# Designing a minibinder against a MaoC-like protein

Our target is a MaoC-like domain-containing protein from Chloroflexota.

Target sequence: MTIIKEIGDKLPELHKQVTQEQIERYAHASGDFNPIHLDPEFAKLSSFGRIVAHGMLILSFLSEMLTTSFGQSWLENGRLKVRFRSPVHPDDVVTAFGSVTKVTDTDKGHHVACVIGCRNQNGEVVISGEASLYPNSE

Starting minibinder: SEEDEALEEVLEKLRELVKKFGFSSSVQGGSDVEIDFPKNLDEEARELIREAYELYESRDDDDDFAVEFHALIVLLAMKPKKSQ

Folding the sequences together gives this model.
């Protein structure tokens, strides 16, 4: 597996179509049954006007991208801080993206920082933020 | 398959951990969400994630498992919010 180590390196993008089935599966896994995610009539009357996906479901796409990029190191020592910017609806296509913004030698090894985010099919940013980790040295 | 059954068993343990800690909050715009694997996971969760990852990595791409696996681990690694 190639380790991304240089400023400007882009992470491999991850593309996901968000489906109502995924949303329902996430609800059962997490225990979050808020009707804004599950009941079209309730969602139609909300300020969103239609069903929205759970924010943490969408955040999971960033975790998958970071795992693909950095392997087990992401799961062992990764950190991220993000903010949700726009809602995601069923059938939206969400793209996770990122790039390396800083590489620092430390007592613990190379520390890599990335800017990361998710955007929808219209180019709207739905999540923005940053992640960092110590990737495995070779 | 037996590998599918093993992965499902580990996912069920992850689901139980998530529900035990009560990470059912809705995340709203305007708030930062922080994930910190070194600080926010205890050793039980860390070992279970490692086991699940080994099983997950050894398989064909299974989008349903990937989405659920990553959703559960970010929930476990999320910085706890104060009680609402």
């Amino acid at each position: 597996m190639t380790i991304i180590k240089e400023i400007g390196d882009k992470l491999p993008e991850l593309h996901k179509q968000v489906t109502q089935e995924q949303i329902e599966r996430y609800a059962h896994a997490s225990g979050d049954f808020n009707p804004i995610h599950l009941d079209p009539e309730f969602a139609k009357l909300s300020s969103f006007g239609r069903i929205v996906a759970h924010g943490m479901l969408i955040l999971s796409f960033l975790s998958e991208m970071l795992t693909t990029s950095f392997g087990q190191s992401w799961l062992e020592n990764g950190r991220l801080k993000v903010r949700f910017r726009s809602p995601v609806h069923p059938d939206d296509v969400v793209t996770a993206f990122g790039s390396v913004t800083k590489v620092t030698d430390t007592d613990k090894g190379h520390h890599v920082a990335c800017v990361i985010g998710c955007r929808n099919q219209n180019g709207e940013v739905v999540i923005s933020g940053e992640a960092s980790l110590y990737p495995n040295s070779e | 398959s037996e590998e599918d059954e093993a992965l499902e068993e580990v996912l069920e343990k992850l689901r139980e951990l998530v529900k035990k800690f009560g990470f059912s909050s809705s995340v709203q715009g305007g708030s930062d969400v922080e994930i910190d694997f070194p600080k926010n996971l205890d050793e039980e969760a860390r070992e279970l994630i490692r086991e699940a990852y080994e099983l997950y990595e050894s398989r064909d791409d299974d989008d349903d498992f990937a989405v659920e696996f990553h959703a559960l681990i970010v929930l476990l690694a999320m910085k706890p919010k104060k009680s609402q």

Every structure and effect we discuss is computed, with outcomes judged at the predicted interface rather than measured.

## 1. Leu75Ile

We begin with Leu75Ile, in the binder's third helix, and the substitution is predicted to be tolerated. Leucine rests against the target's Tyr26, Ser30 and Met56, while isoleucine keeps only Tyr26. A hydrophobic side chain against that ring may be enough here. With nothing gained, the starting design remains our template, the best design so far.

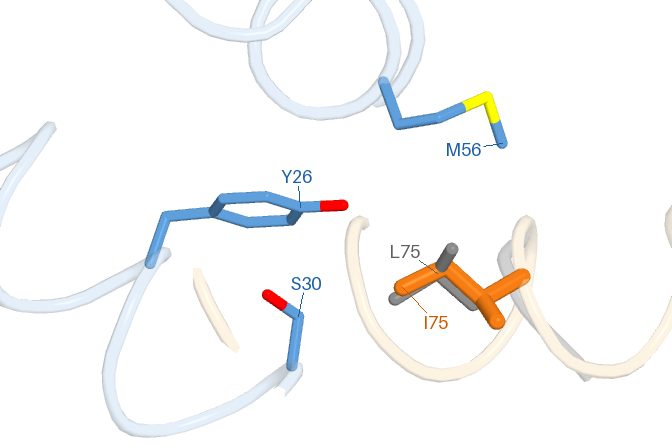
Leu75Ile beside target Tyr26, Ser30 and Met56, with the old side chain in gray, the new one in orange and target residues in blue. Dashes in these pictures mark polar contacts in a single prediction; the text follows the consensus of the predictions, so the two can differ.

## 2. Asp36Thr

Next is Asp36Thr, on the binder's first strand, and this mutant comes out behind in the prediction. Aspartate lies against the target's Arg79, whereas threonine only grazes Arg79 and Gly78. Losing a negative charge beside an arginine is a plausible cause, and we keep the aspartate.

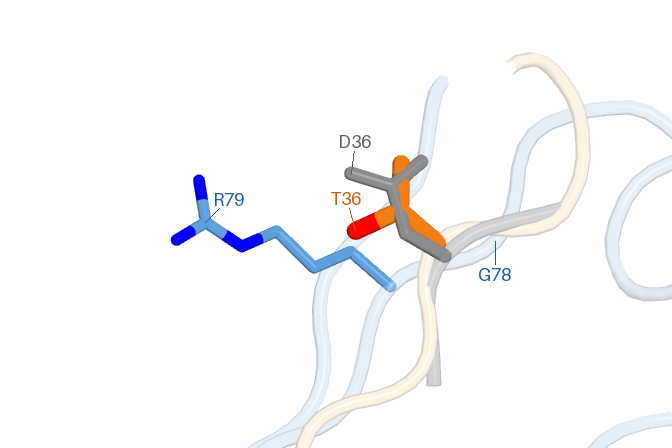
Asp36Thr with target Gly78 and Arg79.

## 3. Asp60Arg

With Asp60Arg, in a binder loop, predicted affinity rises. The aspartate has no steady partner, and the arginine just brushes the target's Glu64 and Thr68. Meanwhile, binder Tyr53 leaves target Thr67, meets Gly71 and hydrogen-bonds to the backbone of Gln72. The benefit may come from that adjustment, or from placing a positive charge near a glutamate. This mutant becomes the template.

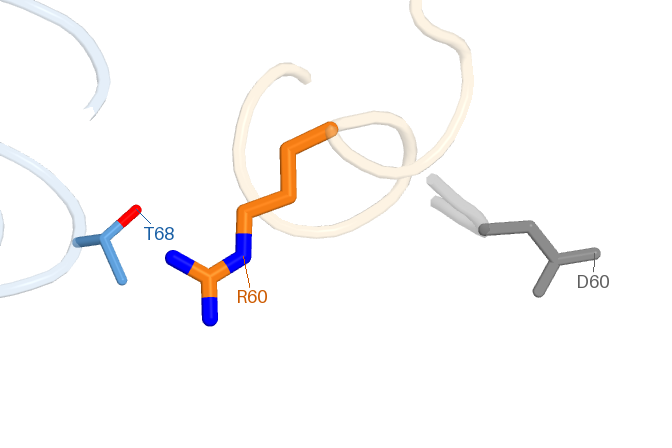
Asp60Arg near target Thr68, with the old binder laid onto the new pose.

## 4. Ile35Phe

Back on the strand, Ile35Phe is predicted to be damaging. Isoleucine nestles against the target's Leu59 and Leu80, and its backbone hydrogen-bonds to that of Leu80. Phenylalanine preserves both Leu80 interactions but trades Leu59 for Trp74, and binder Asp32 loses its salt bridge to target Lys81. Both side chains are hydrophobic, so the difficulty is probably the size and shape of the ring. Isoleucine stays.

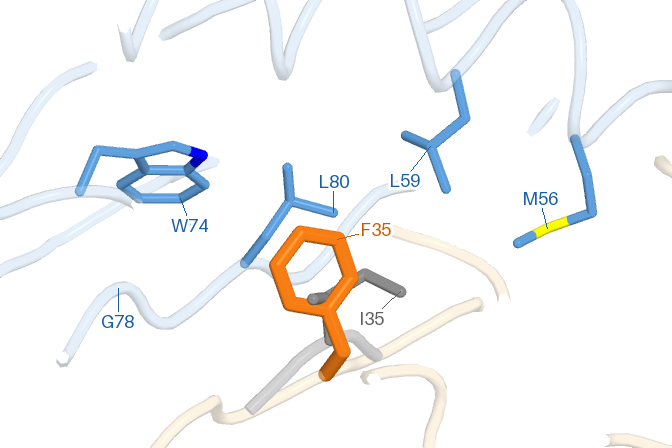
Ile35Phe among target Met56, Leu59, Trp74, Gly78 and Leu80.

## 5. Asp64Ala

Asp64Ala, in the third helix, leaves predicted affinity about where it is. Aspartate leans on the target's Arg25, which alanine hardly reaches. That contact seems to contribute little, perhaps because binder Glu68 already pairs with the same arginine. The template is unchanged.

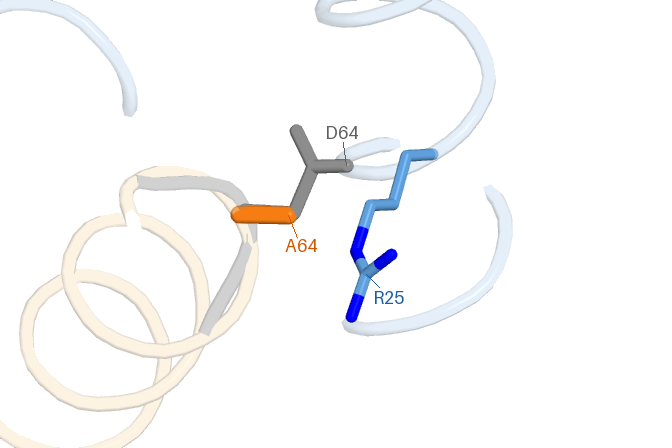
Asp64Ala next to target Arg25.

## 6. Leu72Gln

Further along that helix, Leu72Gln comes out far behind in the prediction. Leucine covers the target's Ala29, and glutamine makes only glancing contact with it. Binder Glu68 also loses its salt bridge to target Arg25, although binder Asp64 gains one, and the bridge from binder Asp32 to target Lys81 disappears. With changes this widespread, we might infer that the leucine helps seat the whole helix, a job poorly suited to a polar amide. We retain leucine.

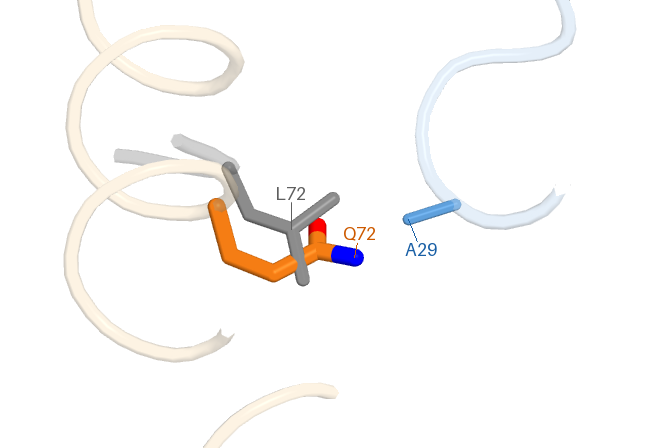
Leu72Gln facing target Ala29.

## 7. Met78Gly

Met78Gly, in the loop after the third helix, is level with the template by the score. The methionine touches the target's Met56, and glycine has no lasting contact. However, binder Phe23 now reaches Met56, and binder Ser31 forms a backbone hydrogen bond with target Phe84. These gains may offset what is lost. We do not carry the substitution forward.

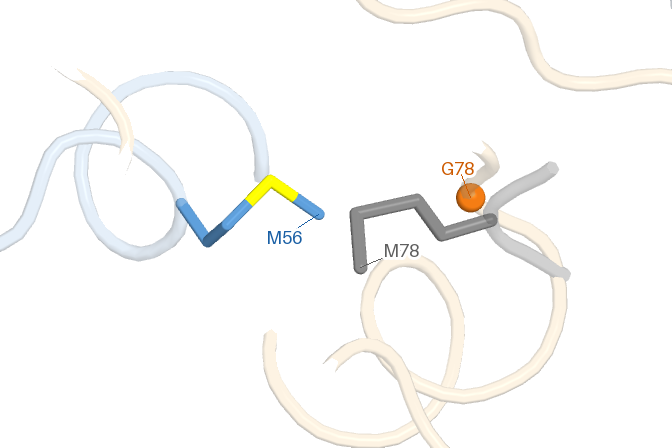
Met78Gly with target Met56.

## 8. Glu68Ser

When we make Glu68Ser, in the third helix, predicted affinity falls. Glutamate forms a salt bridge with the target's Arg25 and sits against Ala29. Serine has neither the charge nor the length, and keeps just a trace of the Ala29 contact. Binder Asp64 picks up a bridge to Arg25, but apparently this does not compensate. Glutamate stays.

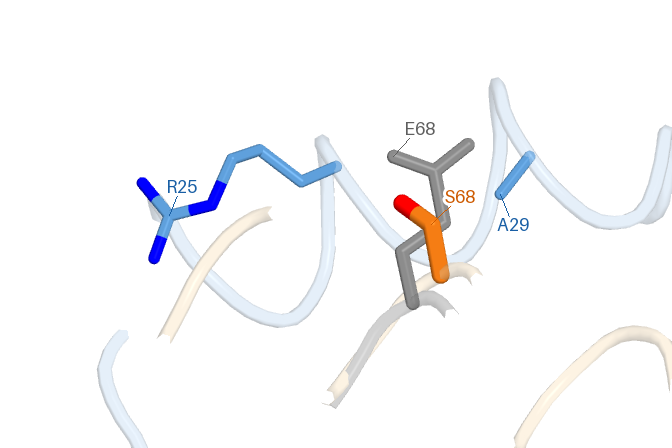
Glu68Ser beside target Arg25 and Ala29.

## 9. Phe69Lys

One position along, Phe69Lys is predicted to be severely damaging. Phenylalanine makes hydrophobic contact with the target's Leu75. With lysine, the complex cannot be placed with any confidence, so we have no new contacts to interpret. A charge in this nonpolar setting could disturb the interface, the binder's own fold, or both. We set this mutant aside.

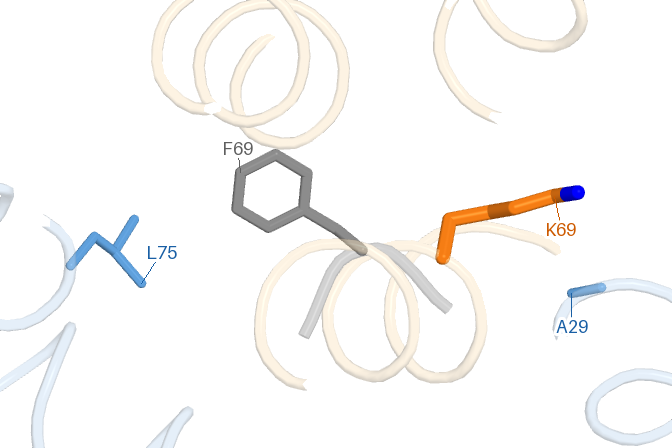
Phe69Lys with target Ala29 and Leu75.

## 10. His70Asn

His70Asn, also in the third helix, is inferior by the score. Histidine lies along a target helix, touching Ser60, Ser63, Glu64 and Thr67, and hydrogen-bonds to Ser63. Asparagine keeps that bond and adds one to the backbone of Glu64, but it loses Thr67. The shorter side chain may simply lack reach, and an extra hydrogen bond does not rescue it. The template stands.

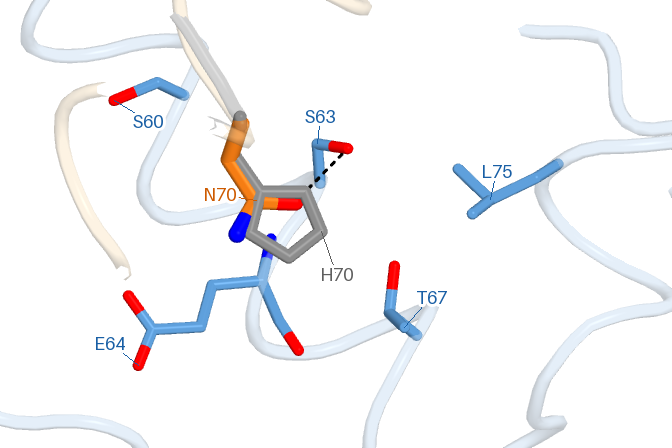
His70Asn with target Ser60, Ser63, Glu64, Thr67 and Leu75.

## 11. Tyr53Glu

Now we move to the binder's second helix, where Tyr53Glu comes out behind in the prediction. Tyrosine spreads across the target's Gly71, Gln72 and Leu75 and hydrogen-bonds to the backbone of Gln72. Glutamate still meets Gln72 and Leu75, but gives up Gly71 and the hydrogen bond. Either those losses or the new charge could be responsible. We keep tyrosine.

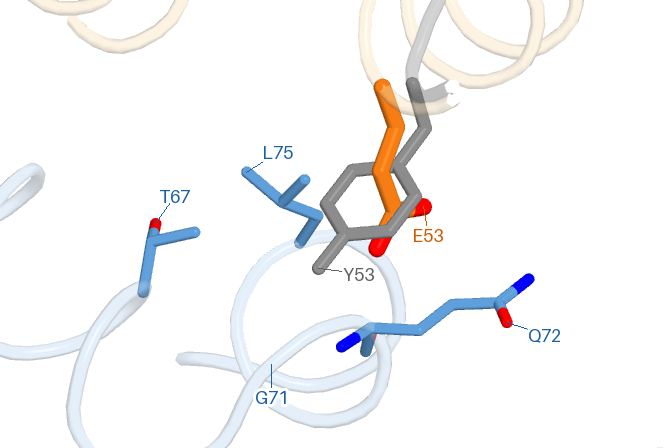
Tyr53Glu with target Thr67, Gly71, Gln72 and Leu75.

## 12. Tyr53Gln

At the same position, Tyr53Gln also lowers predicted affinity. Like glutamate, glutamine retains the target's Gln72 and Leu75 while losing Gly71 and the backbone hydrogen bond. Since glutamine is neutral, charge alone cannot explain both results. More likely, this site suits tyrosine's broad ring and far-reaching hydroxyl, which remain in the template.

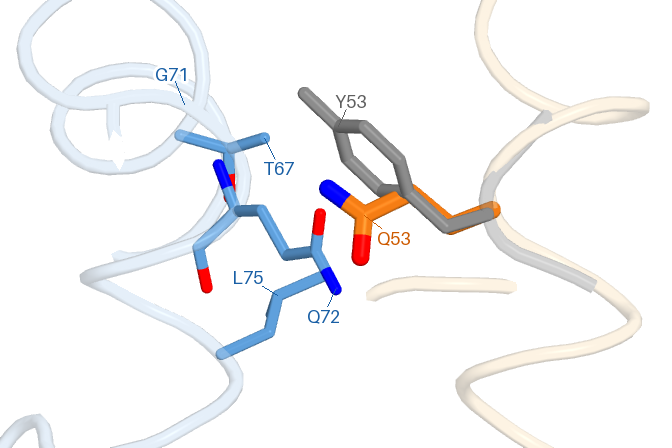
Tyr53Gln with target Thr67, Gly71, Gln72 and Leu75.

## 13. Ile35Glu

We return to the strand with Ile35Glu, and predicted affinity falls sharply. The backbone hydrogen bond to the target's Leu80 survives, but the side-chain packing against Leu59 and Leu80 is gone. A carboxylate is presumably costly to bury among leucines, and a new salt bridge between binder Arg50 and target Glu76 does not make up the difference. Isoleucine is retained.

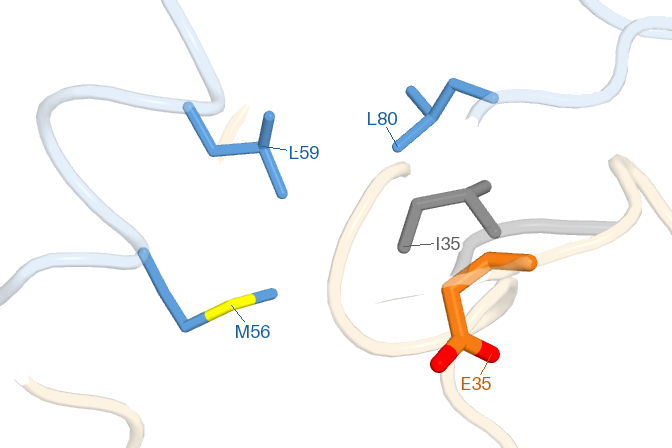
Ile35Glu among target Met56, Leu59 and Leu80.

## 14. Gly30Ile

Gly30Ile, in the loop before that strand, is predicted to be tolerated. Glycine makes a backbone hydrogen bond with the target's Arg83, while isoleucine merely skims Phe84. Around it, binder Gln28 gains a hydrogen bond to target Asn34 and binder Ser31 gains one to Phe84, but binder Val27 leaves Phe84 and binder Asp32 lets go of target Lys81. The loop seems to exchange one set of contacts for a comparable one, and the template stays as it is.

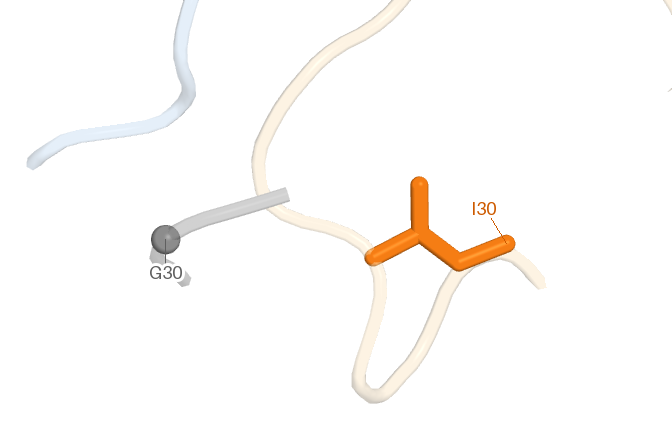
Gly30Ile, with the old binder laid onto the new pose and no target residue close enough to be drawn.

## 15. His70Gln

With His70Gln, in the third helix, the mutant comes out ahead in the prediction. Histidine hydrogen-bonds to the target's Ser63 and only rests against Thr67. Glutamine bonds to both hydroxyl-bearing residues and stays against Glu64, though it gives up Ser60. Binder Val33 and Val74 also gain contact with target Leu59. Recall that asparagine carries the same amide but misses Thr67, which suggests that glutamine's extra methylene supplies the necessary reach. This mutant, which also carries Arg60, becomes the template.

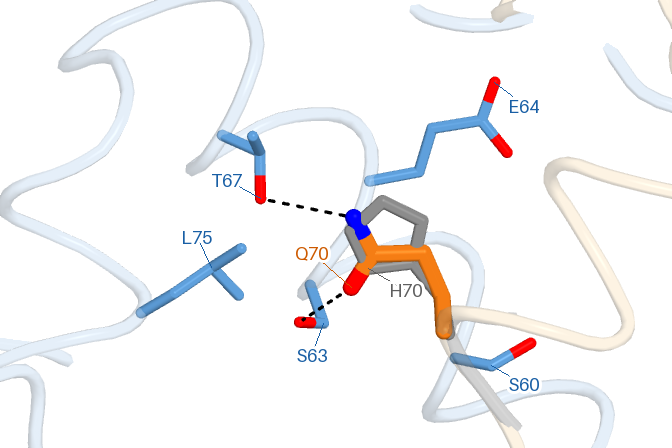
His70Gln with target Ser60, Ser63, Glu64, Thr67 and Leu75.

## 16. Gly30Asp

The loop substitution Gly30Asp makes no real difference to predicted affinity. In the present template, glycine is only in marginal contact with the target's Arg83. With aspartate there is a backbone hydrogen bond to that arginine, but no salt bridge appears. Taken with the isoleucine result, this suggests a permissive position, and we leave it as glycine.

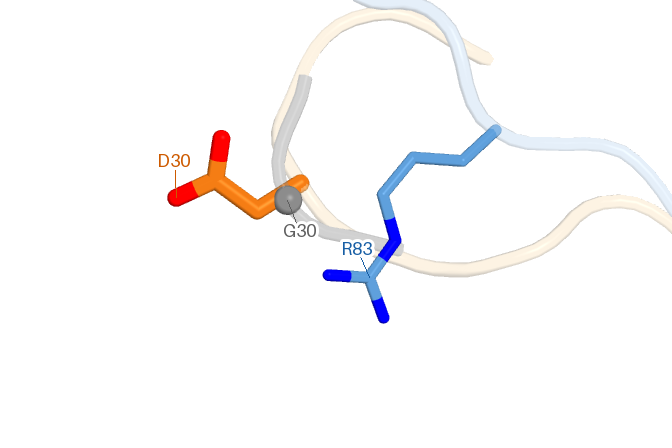
Gly30Asp next to target Arg83.

## 17. Ile35Glu in the Gln70 template

Ile35Glu, now made alongside Gln70, is far inferior by the score. Once more, packing against the target's Leu59 and Leu80 is lost, and this time the backbone hydrogen bond moves from Leu80 to Val82. Binder Val33 loses target Leu59, and binder Glu34 loses its salt bridge to target Lys81. The strand appears to slip, as though isoleucine normally holds it in register. We keep isoleucine.

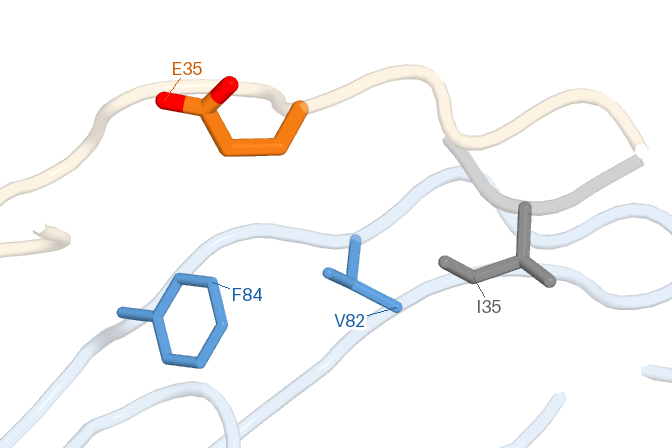
Ile35Glu near target Val82 and Phe84, with the old binder laid onto the new pose.

## 18. Pro38Ile

Pro38Ile, in the loop after the strand, is predicted to be tolerated. Proline and isoleucine both sit against the target's Asn77, and binder Val74 gains a contact with target Ser60. The proline ring therefore seems dispensable, but replacing it offers no advantage, so the template is unchanged.

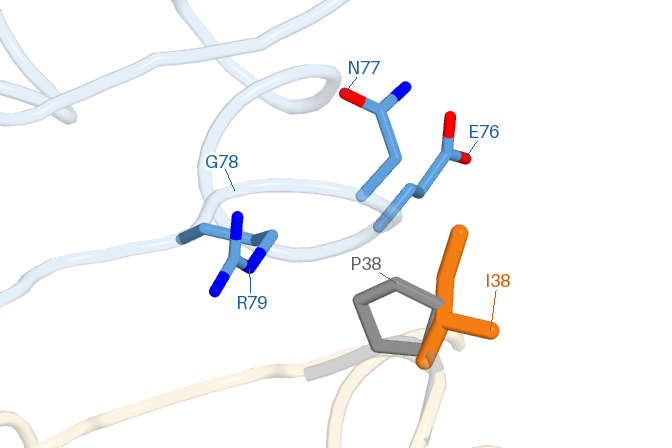
Pro38Ile with target Glu76, Asn77, Gly78 and Arg79.

## What this target wants from a binder

The best design overall carries Asp60Arg and His70Gln. It is superior to the starting design by the score, and its interface is confidently predicted.

Final sequence: SEEDEALEEVLEKLRELVKKFGFSSSVQGGSDVEIDFPKNLDEEARELIREAYELYESRRDDDDFAVEFQALIVLLAMKPKKSQ

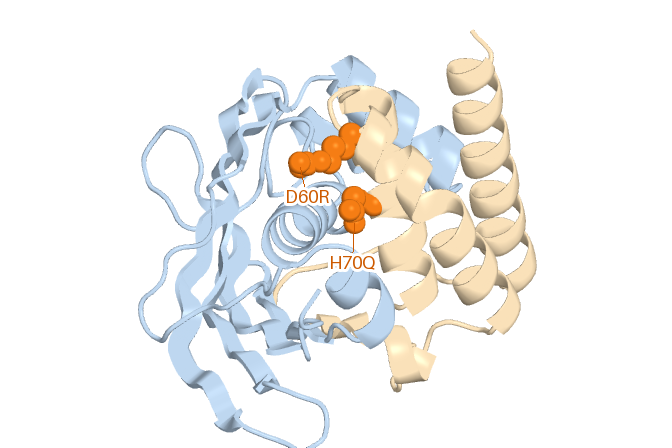
The whole final complex, with the target in pale blue, the binder in pale orange and side chains that differ from the start as orange spheres.

The predictions favor a binder that pairs a strand with the target's Gly78 to Val82 stretch and lays helices over the neighboring surface. On that strand, binder position 35 needs a hydrophobic side chain shaped like isoleucine, fitting target Leu59 and Leu80. In the helices, binder Phe69 and Leu72 supply nonpolar contact with target Leu75 and Ala29, respectively, and binder Tyr53 offers a ring and a hydrogen bond around target Gln72.

Among polar residues, the models prefer glutamine at binder position 70, long enough to bond with target Ser63 and Thr67. They also favor acidic binder residues facing the target's arginines, with Asp36 at Arg79 and Glu68 at Arg25. Arginine is preferred to aspartate at binder position 60, and in the final model it hydrogen-bonds to target Thr68.

Binder positions 30, 38, 64, 75 and 78 accept the substitutions tried, with no predicted gain. What the predictions tell us to avoid is a phenylalanine ring at 35, shorter side chains at 53, 68 and 70, and above all charged or polar replacements for the hydrophobic residues at 35, 69 and 72.